Scientist: The target is a cupin type-2 domain-containing protein: MKPINVKEKFKSFKAQWSPHQIAVVDNMQVLLAKLKDEFVWHKHEQEDELFFVQKGTLEMHFRDSIEIVNQGEIIVVPKGVEHCPKTQNGEEVHVLLFEKLDTKHTGNVIDKKTKTHYPKI

The starting binder is a nanobody: QVQLQESGGGLVQPGGSLRLSCAASGFLISRALMRWYRQAPGEEREFVAFISSSGDRTNYADSVKGRFTISRDNGKNTLYLQMNSLKPEDTAVYFCVARRPGGPESWGQGTQVTVSS

A model of the two together, with the target as the first chain:
Amino acid sequence: MKPINVKEKFKSFKAQWSPHQIAVVDNMQVLLAKLKDEFVWHKHEQEDELFFVQKGTLEMHFRDSIEIVNQGEIIVVPKGVEHCPKTQNGEEVHVLLFEKLDTKHTGNVIDKKTKTHYPKI
Amino acid sequence: QVQLQESGGGLVQPGGSLRLSCAASGFLISRALMRWYRQAPGEEREFVAFISSSGDRTNYADSVKGRFTISRDNGKNTLYLQMNSLKPEDTAVYFCVARRPGGPESWGQGTQVTVSS
């Protein structure tokens, strides 16, 4: 096993809103993502999601509030909670995500992004 | 309709102080993320400070830490920026910016601050 340098992993991709897997820990995964502008309102019915800001400042919008997450801070979005991640003034924000591996595998149920769509780096 | 009106800018000597105000209408500042930005001629807008909707979290650009203080008066629905120890590099148009949950950014028209050396 060798250390993973998070800053160096961020240099290996440019795509925004595209989580990239850097590690697996038990049934959890560690993803890196680059965020810019705003995403859509969404929720994850089956998993909590941790955001750990590595660079920049994240605006996490909830229906009744906004939470500012600065570099070095985390926020946990519980399952079922609707949210919309946004960034300020066109800045690119780098986040580490910690969440369960997708364990649902049914042809009729879609509750989140599938793990097969996450590039490994 | 959301409106933001800055005031309090002007000409000041280096080392001096100014207090900017931003009167808000059409929403409650206690329910919004409030920020100050500034823009010097020929440059991009630069973050200066924010205050959270609860008022318990503030942050500042490194260039102004220790000299500027963001605050607000919910009863007057007004955001403030106290600027002390002003330097020529603080010369800019200062903008008040508001973001309500799920909403767009709303920008004021700006107020000019000039620090002459």

Where do they meet?

Colleague: On the target's strands around E59, H61, I66, I68, N70 and E73, and loops carrying D64, Q88 and N89. Binder R35 and R99 form salt bridges with target E59, and binder R57 with target E73, while binder L33 and F50 rest on target I68. Numbering is sequential along each chain, not an antibody scheme. All structures and binding outcomes here are computed, not measured.

Scientist: What does N59Q do? Binder N59, in CDR2, only grazes target N70.

Colleague: It ranks about the same, so the parent sequence stays. The longer amide hydrogen-bonds to N70, apparently for little gain.

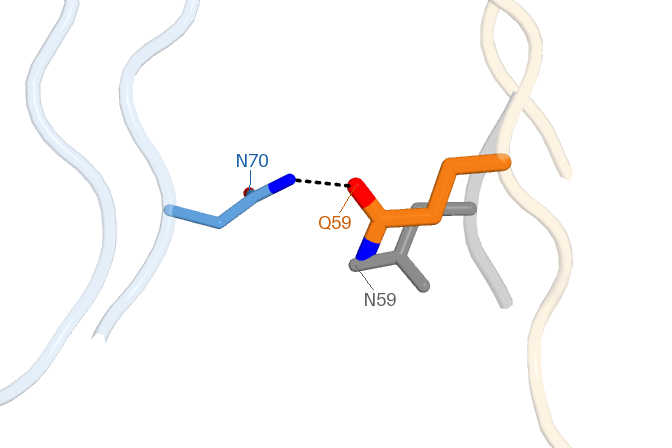
N59Q near target N70, with old side chains gray, new ones orange and target residues blue. Dashes in these pictures mark polar contacts in a single prediction; the discussion ignores those that don't recur across predictions.

Scientist: And P101Y+G103D in CDR3? The proline lies against target D64, S65 and I66, and the glycine brushes target K86.

Colleague: The pair ranks worse and is dropped. No reliable pose emerges. Replacing a proline and a glycine may disturb the loop's shape, but their effects can't be separated.

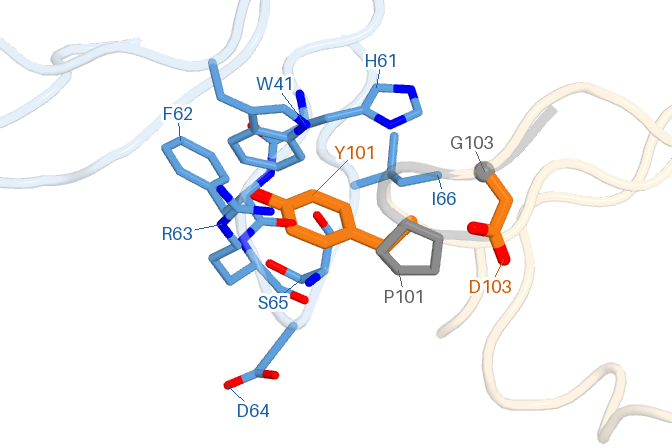
P101Y+G103D overlaid on the parent's pose, near target H61, D64, S65 and I66.

Scientist: What about R31K+L33V in CDR1? R31 has no stable contact, and L33 touches target E59 and I68.

Colleague: This step is predicted to boost binding and becomes the parent sequence. K31 stays free, while V33 settles on target I66 and I68. Binder E105 also leaves the like-charged target E59 for target Q88. A compact hydrophobic group may suit those isoleucines, though neither change is tested alone.

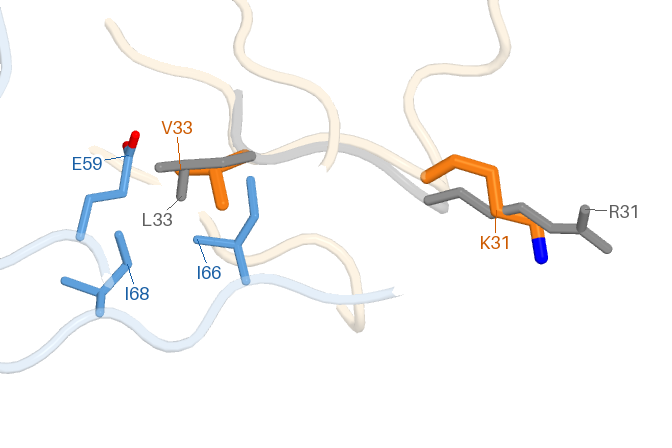
L33V and R31K with target E59, I66 and I68.

Scientist: How does R99Y fare? Besides its salt bridge, this CDR3 arginine rests on target H61 and I66, hydrogen-bonds to the backbone of target T87, and sits near the positive target K86.

Colleague: Predicted affinity is far lower, so R99 stays. The variant has no dependable pose. A neutral ring probably can't replace the arginine's charge and reach.

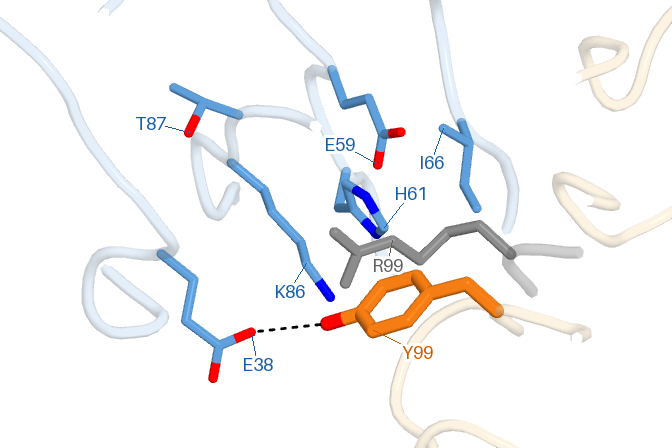
R99Y with target E59, H61, I66, K86 and T87.

Scientist: Take V33L+N59G+R99W+G102N. V33 sits on the target's two isoleucines, N59 skims target N70, R99 bridges to target E59, and G102's backbone hydrogen-bonds to target H61.

Colleague: It ranks far worse and is discarded, with no trustworthy pose. Another aromatic at 99 is a plausible cause, but the other changes could contribute.

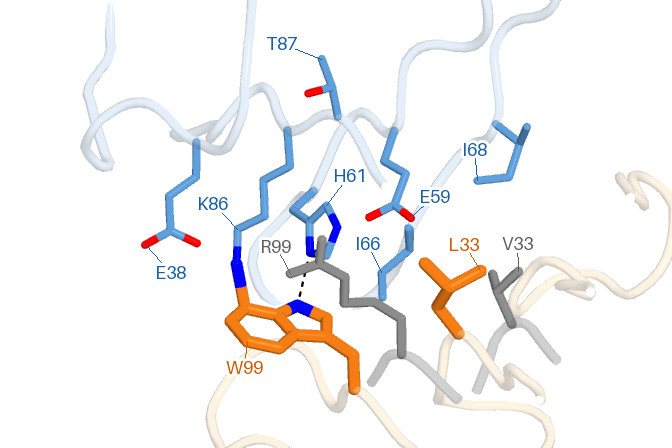
R99W and V33L with target E59, H61, I66 and I68.

Scientist: What of S52N, at a CDR2 serine with no lasting target contact?

Colleague: That ranks higher and joins the parent sequence. The asparagine has no lasting contact either, so the contacts don't explain the gain.

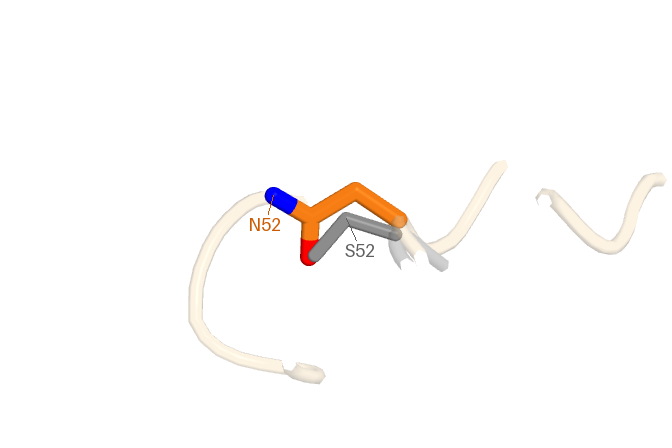
S52N, with no target residue close enough to draw.

Scientist: And R99T, at the arginine linking target E59, H61, I66 and T87?

Colleague: It is predicted to diminish binding sharply and isn't kept. Threonine only grazes H61 and I66, and the pose shifts. Binder F47 meets target N89, but binder V33 loses target I68 and binder R35 loses target Q88. The arginine seems to anchor this arrangement.

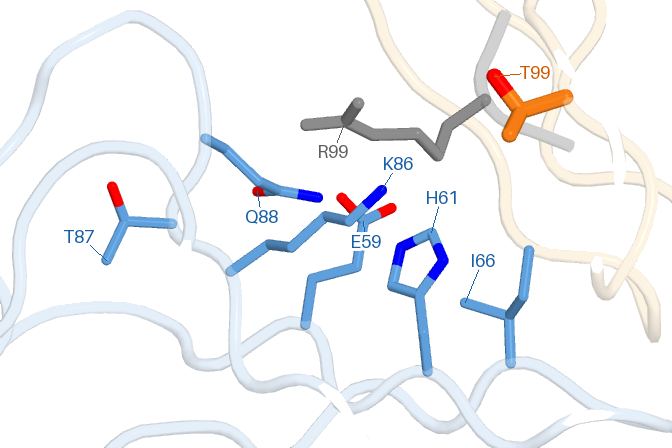
R99T with target E59, H61, I66 and Q88.

Scientist: What happens with L28T+I29F+R57K+R99T? Binder L28 and I29 make no steady contact. R57 binds target E73 and the backbone of target I68, and R99 still bridges to target E59.

Colleague: Predicted affinity is higher, and all four enter the parent sequence. T28 and F29 stay off the target. K57 keeps both polar links and adds packing on I68, while T99 rests on target I66. The pose shifts, with the same side gains and losses as for R99T alone. So the cost of R99T depends on its company. Lysine's packing or a reshaped CDR1 might compensate, but neither is isolated.

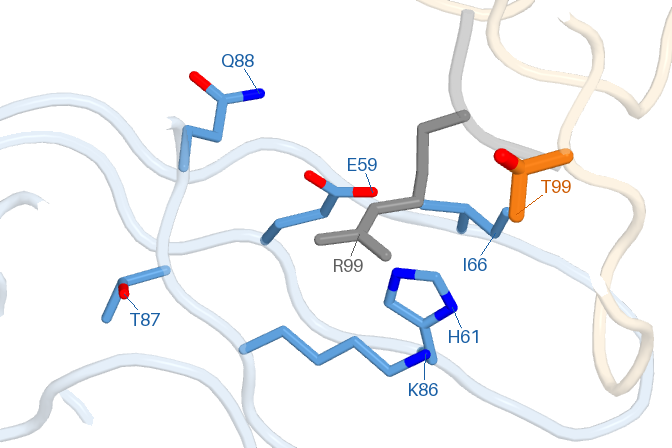
R99T with target E59, H61, I66, K86 and Q88.

Scientist: How about F50E? That CDR2 ring leans on target I68.

Colleague: It ranks better and is carried forward. E50 still touches I68, though it brings like charge near target E59. Binder V33 regains I68, binder R35 packs on target Q88 again, and framework Y37 hydrogen-bonds to target N89. Removing the ring may let these neighbors seat better, outweighing the repulsion.

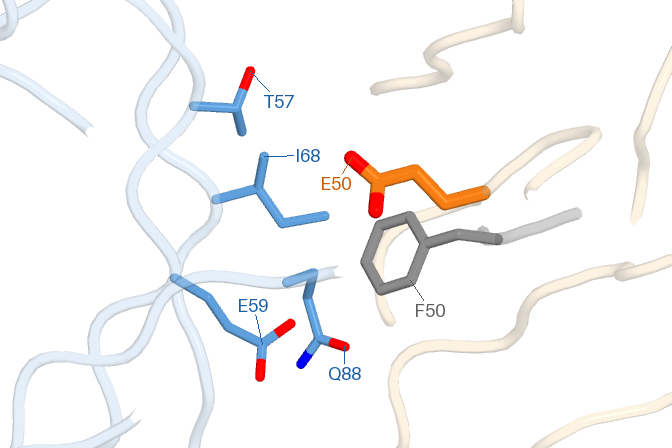
F50E with target T57, E59, I68 and Q88.

Scientist: Consider K31I+N59Q+R100L+G102L. K31 now brushes target D64 and I66, and R100 brushes target H61 and I66. N59 hydrogen-bonds to target N70, and G102 to target H61.

Colleague: The set ranks far lower, leaving the parent sequence unchanged. It can't be placed with confidence. Leucine at 102 might crowd the backbone's approach to H61, but the cause is unresolved.

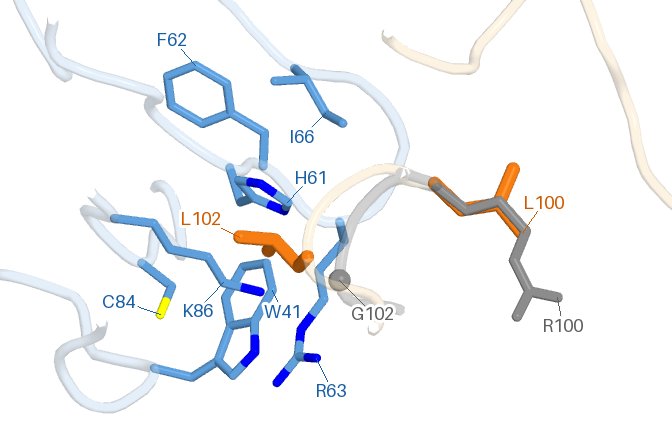
G102L and R100L overlaid on the parent's pose, near target H61, I66 and K86.

Scientist: And N59I, at the binder asparagine bonded to target N70?

Colleague: Predicted affinity is lower, so it is set aside. Isoleucine packs on target T57 instead, and binder E50 and K57 stop packing on target I68. The new contact probably doesn't repay the lost hydrogen bond and packing.

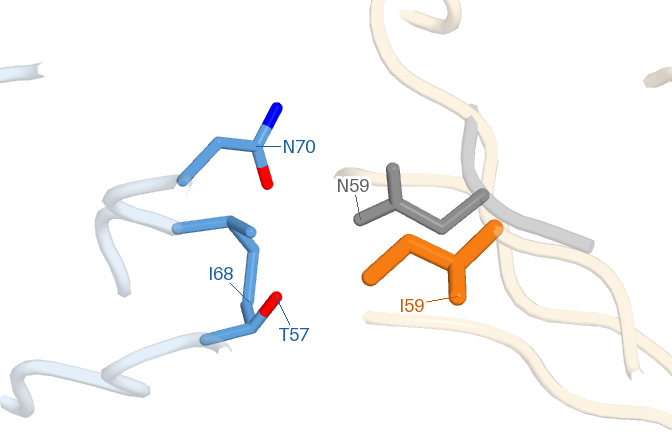
N59I with target T57, I68 and N70.

Scientist: What about E50M+N52K+K57R+T99V? E50 and K57 lie on target I68, which N52 grazes, and K57 also pairs with target E73. T99 skims target E59, H61 and I66.

Colleague: This step ranks far worse and is rejected. M50 keeps I68, V99 stays marginal, K52 gains a salt bridge to target E67, and binder R35 hydrogen-bonds to target Q88. R57 keeps its polar links, but both it and binder V33 lose packing on I68. That packing may matter more than the added polar contacts, though no single change can be blamed.

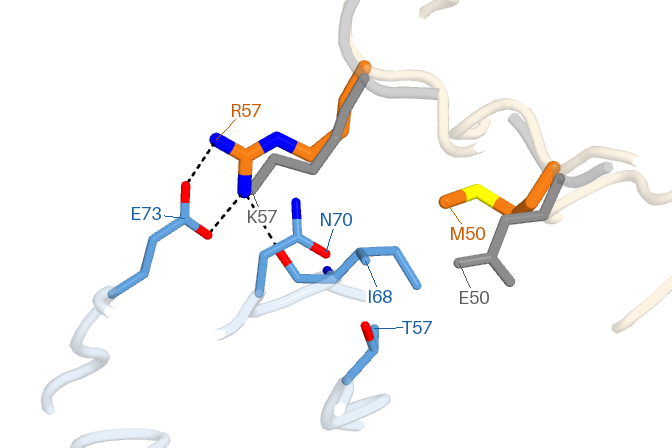
K57R and E50M with target T57, I68, N70 and E73.

Scientist: What does P101R do, where the proline covers target D64, S65 and I66?

Colleague: It is predicted to diminish binding greatly, so proline stays. Arginine touches the same residues without a salt bridge to D64, and binder E105 gains a hydrogen bond to target Q88. The contacts don't explain the drop; perhaps the loop needs proline's rigidity.

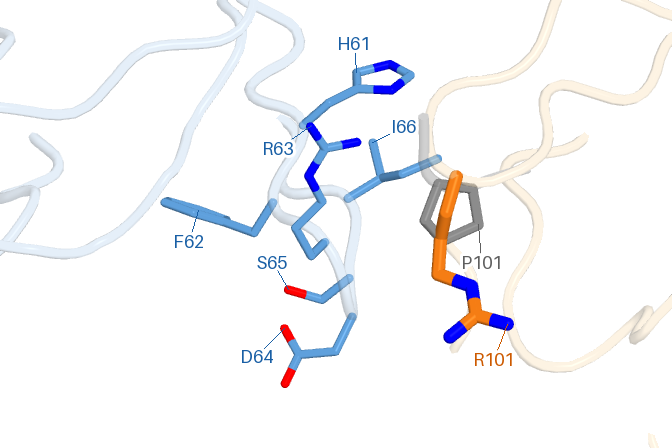
P101R with target D64, S65 and I66.

Scientist: And R35L+E50V+K57Y+G102R? R35 pairs with target E59 and touches target Q88, E50 rests on target I68, K57 pairs with target E73, and G102 bonds to target H61.

Colleague: Predicted affinity is much lower, and none is kept. There is no convincing pose. Removing the positive partners of both target glutamates is a likely reason, although the changes aren't separated.

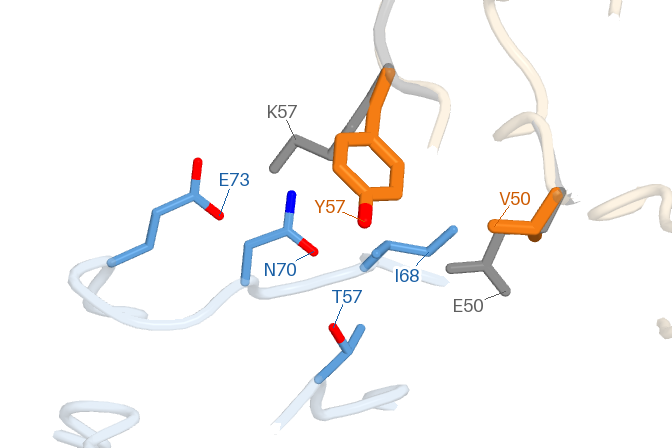
K57Y and E50V overlaid on the parent's pose, near target I68, N70 and E73.

Scientist: How does N59L fare, at the binder's hydrogen bond to target N70?

Colleague: It ranks lower, and asparagine stays. Leucine only brushes target T57, and binder E50 loses target I68. Like isoleucine, it can't bond to N70, whereas glutamine could and was tolerated earlier. That suggests an amide suits this spot.

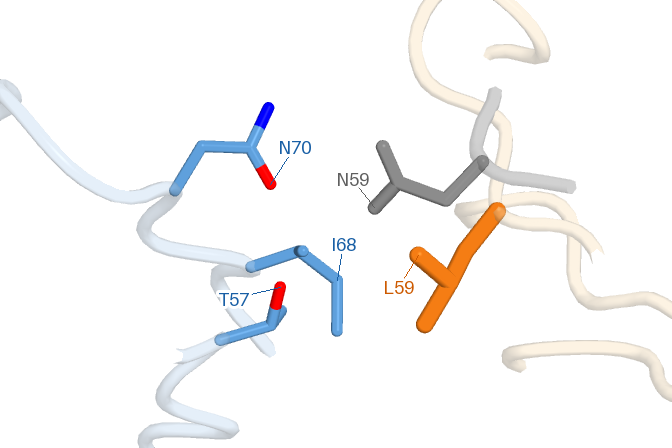
N59L with target T57, I68 and N70.

Scientist: And V33Y, where the valine sits on target I66 and I68?

Colleague: The change ranks far worse and is dropped. No reliable pose is found; tyrosine is probably too bulky for that space.

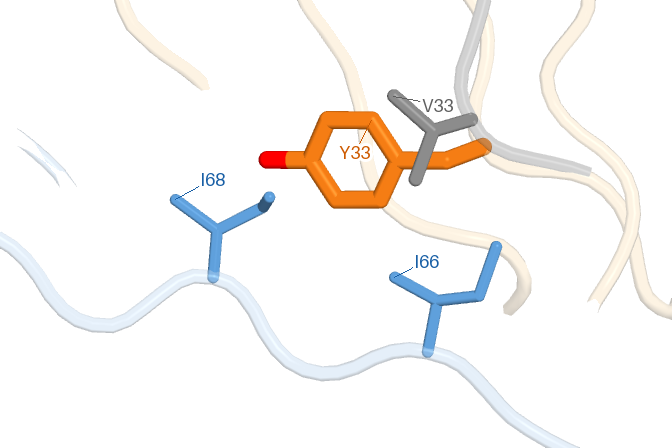
V33Y with target I66 and I68.

Scientist: Which design comes out best overall?

Colleague: The one carrying L28T+I29F+R31K+L33V+F50E+S52N+R57K+R99T. It ranks far better than the start, with a confidently predicted interface. Its sequence is: QVQLQESGGGLVQPGGSLRLSCAASGFTFSKAVMRWYRQAPGEEREFVAEINSSGDKTNYADSVKGRFTISRDNGKNTLYLQMNSLKPEDTAVYFCVATRPGGPESWGQGTQVTVSS

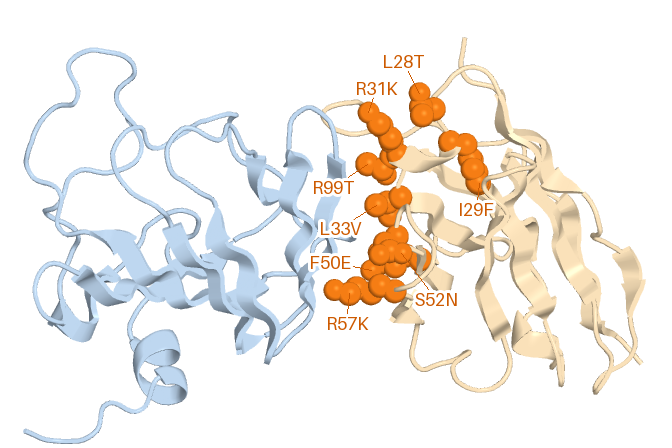
The final complex, with the target pale blue, the binder pale orange and changed side chains as orange spheres.

Scientist: So what does this target want from a binder?

Colleague: The predictions favor close packing on target I66 and I68, ringed by polar contacts. On the binder, that means a compact valine at 33, glutamate over phenylalanine at 50, and an amide at 59 for target N70. Positive R35 and K57 meet target E59 and E73, and Y37 bonds to target N89. P101 covers target D64 to I66, while G102's backbone holds target H61. The case for R35, K57 and G102 rests on contacts and grouped changes, and Y37 is never varied.

They disfavor aromatics at binder positions 33 and 99, aliphatic side chains at 59, and replacing P101. Threonine at 99 is favored only alongside its companion changes, and an added hydrogen bond or salt bridge doesn't by itself raise predicted affinity.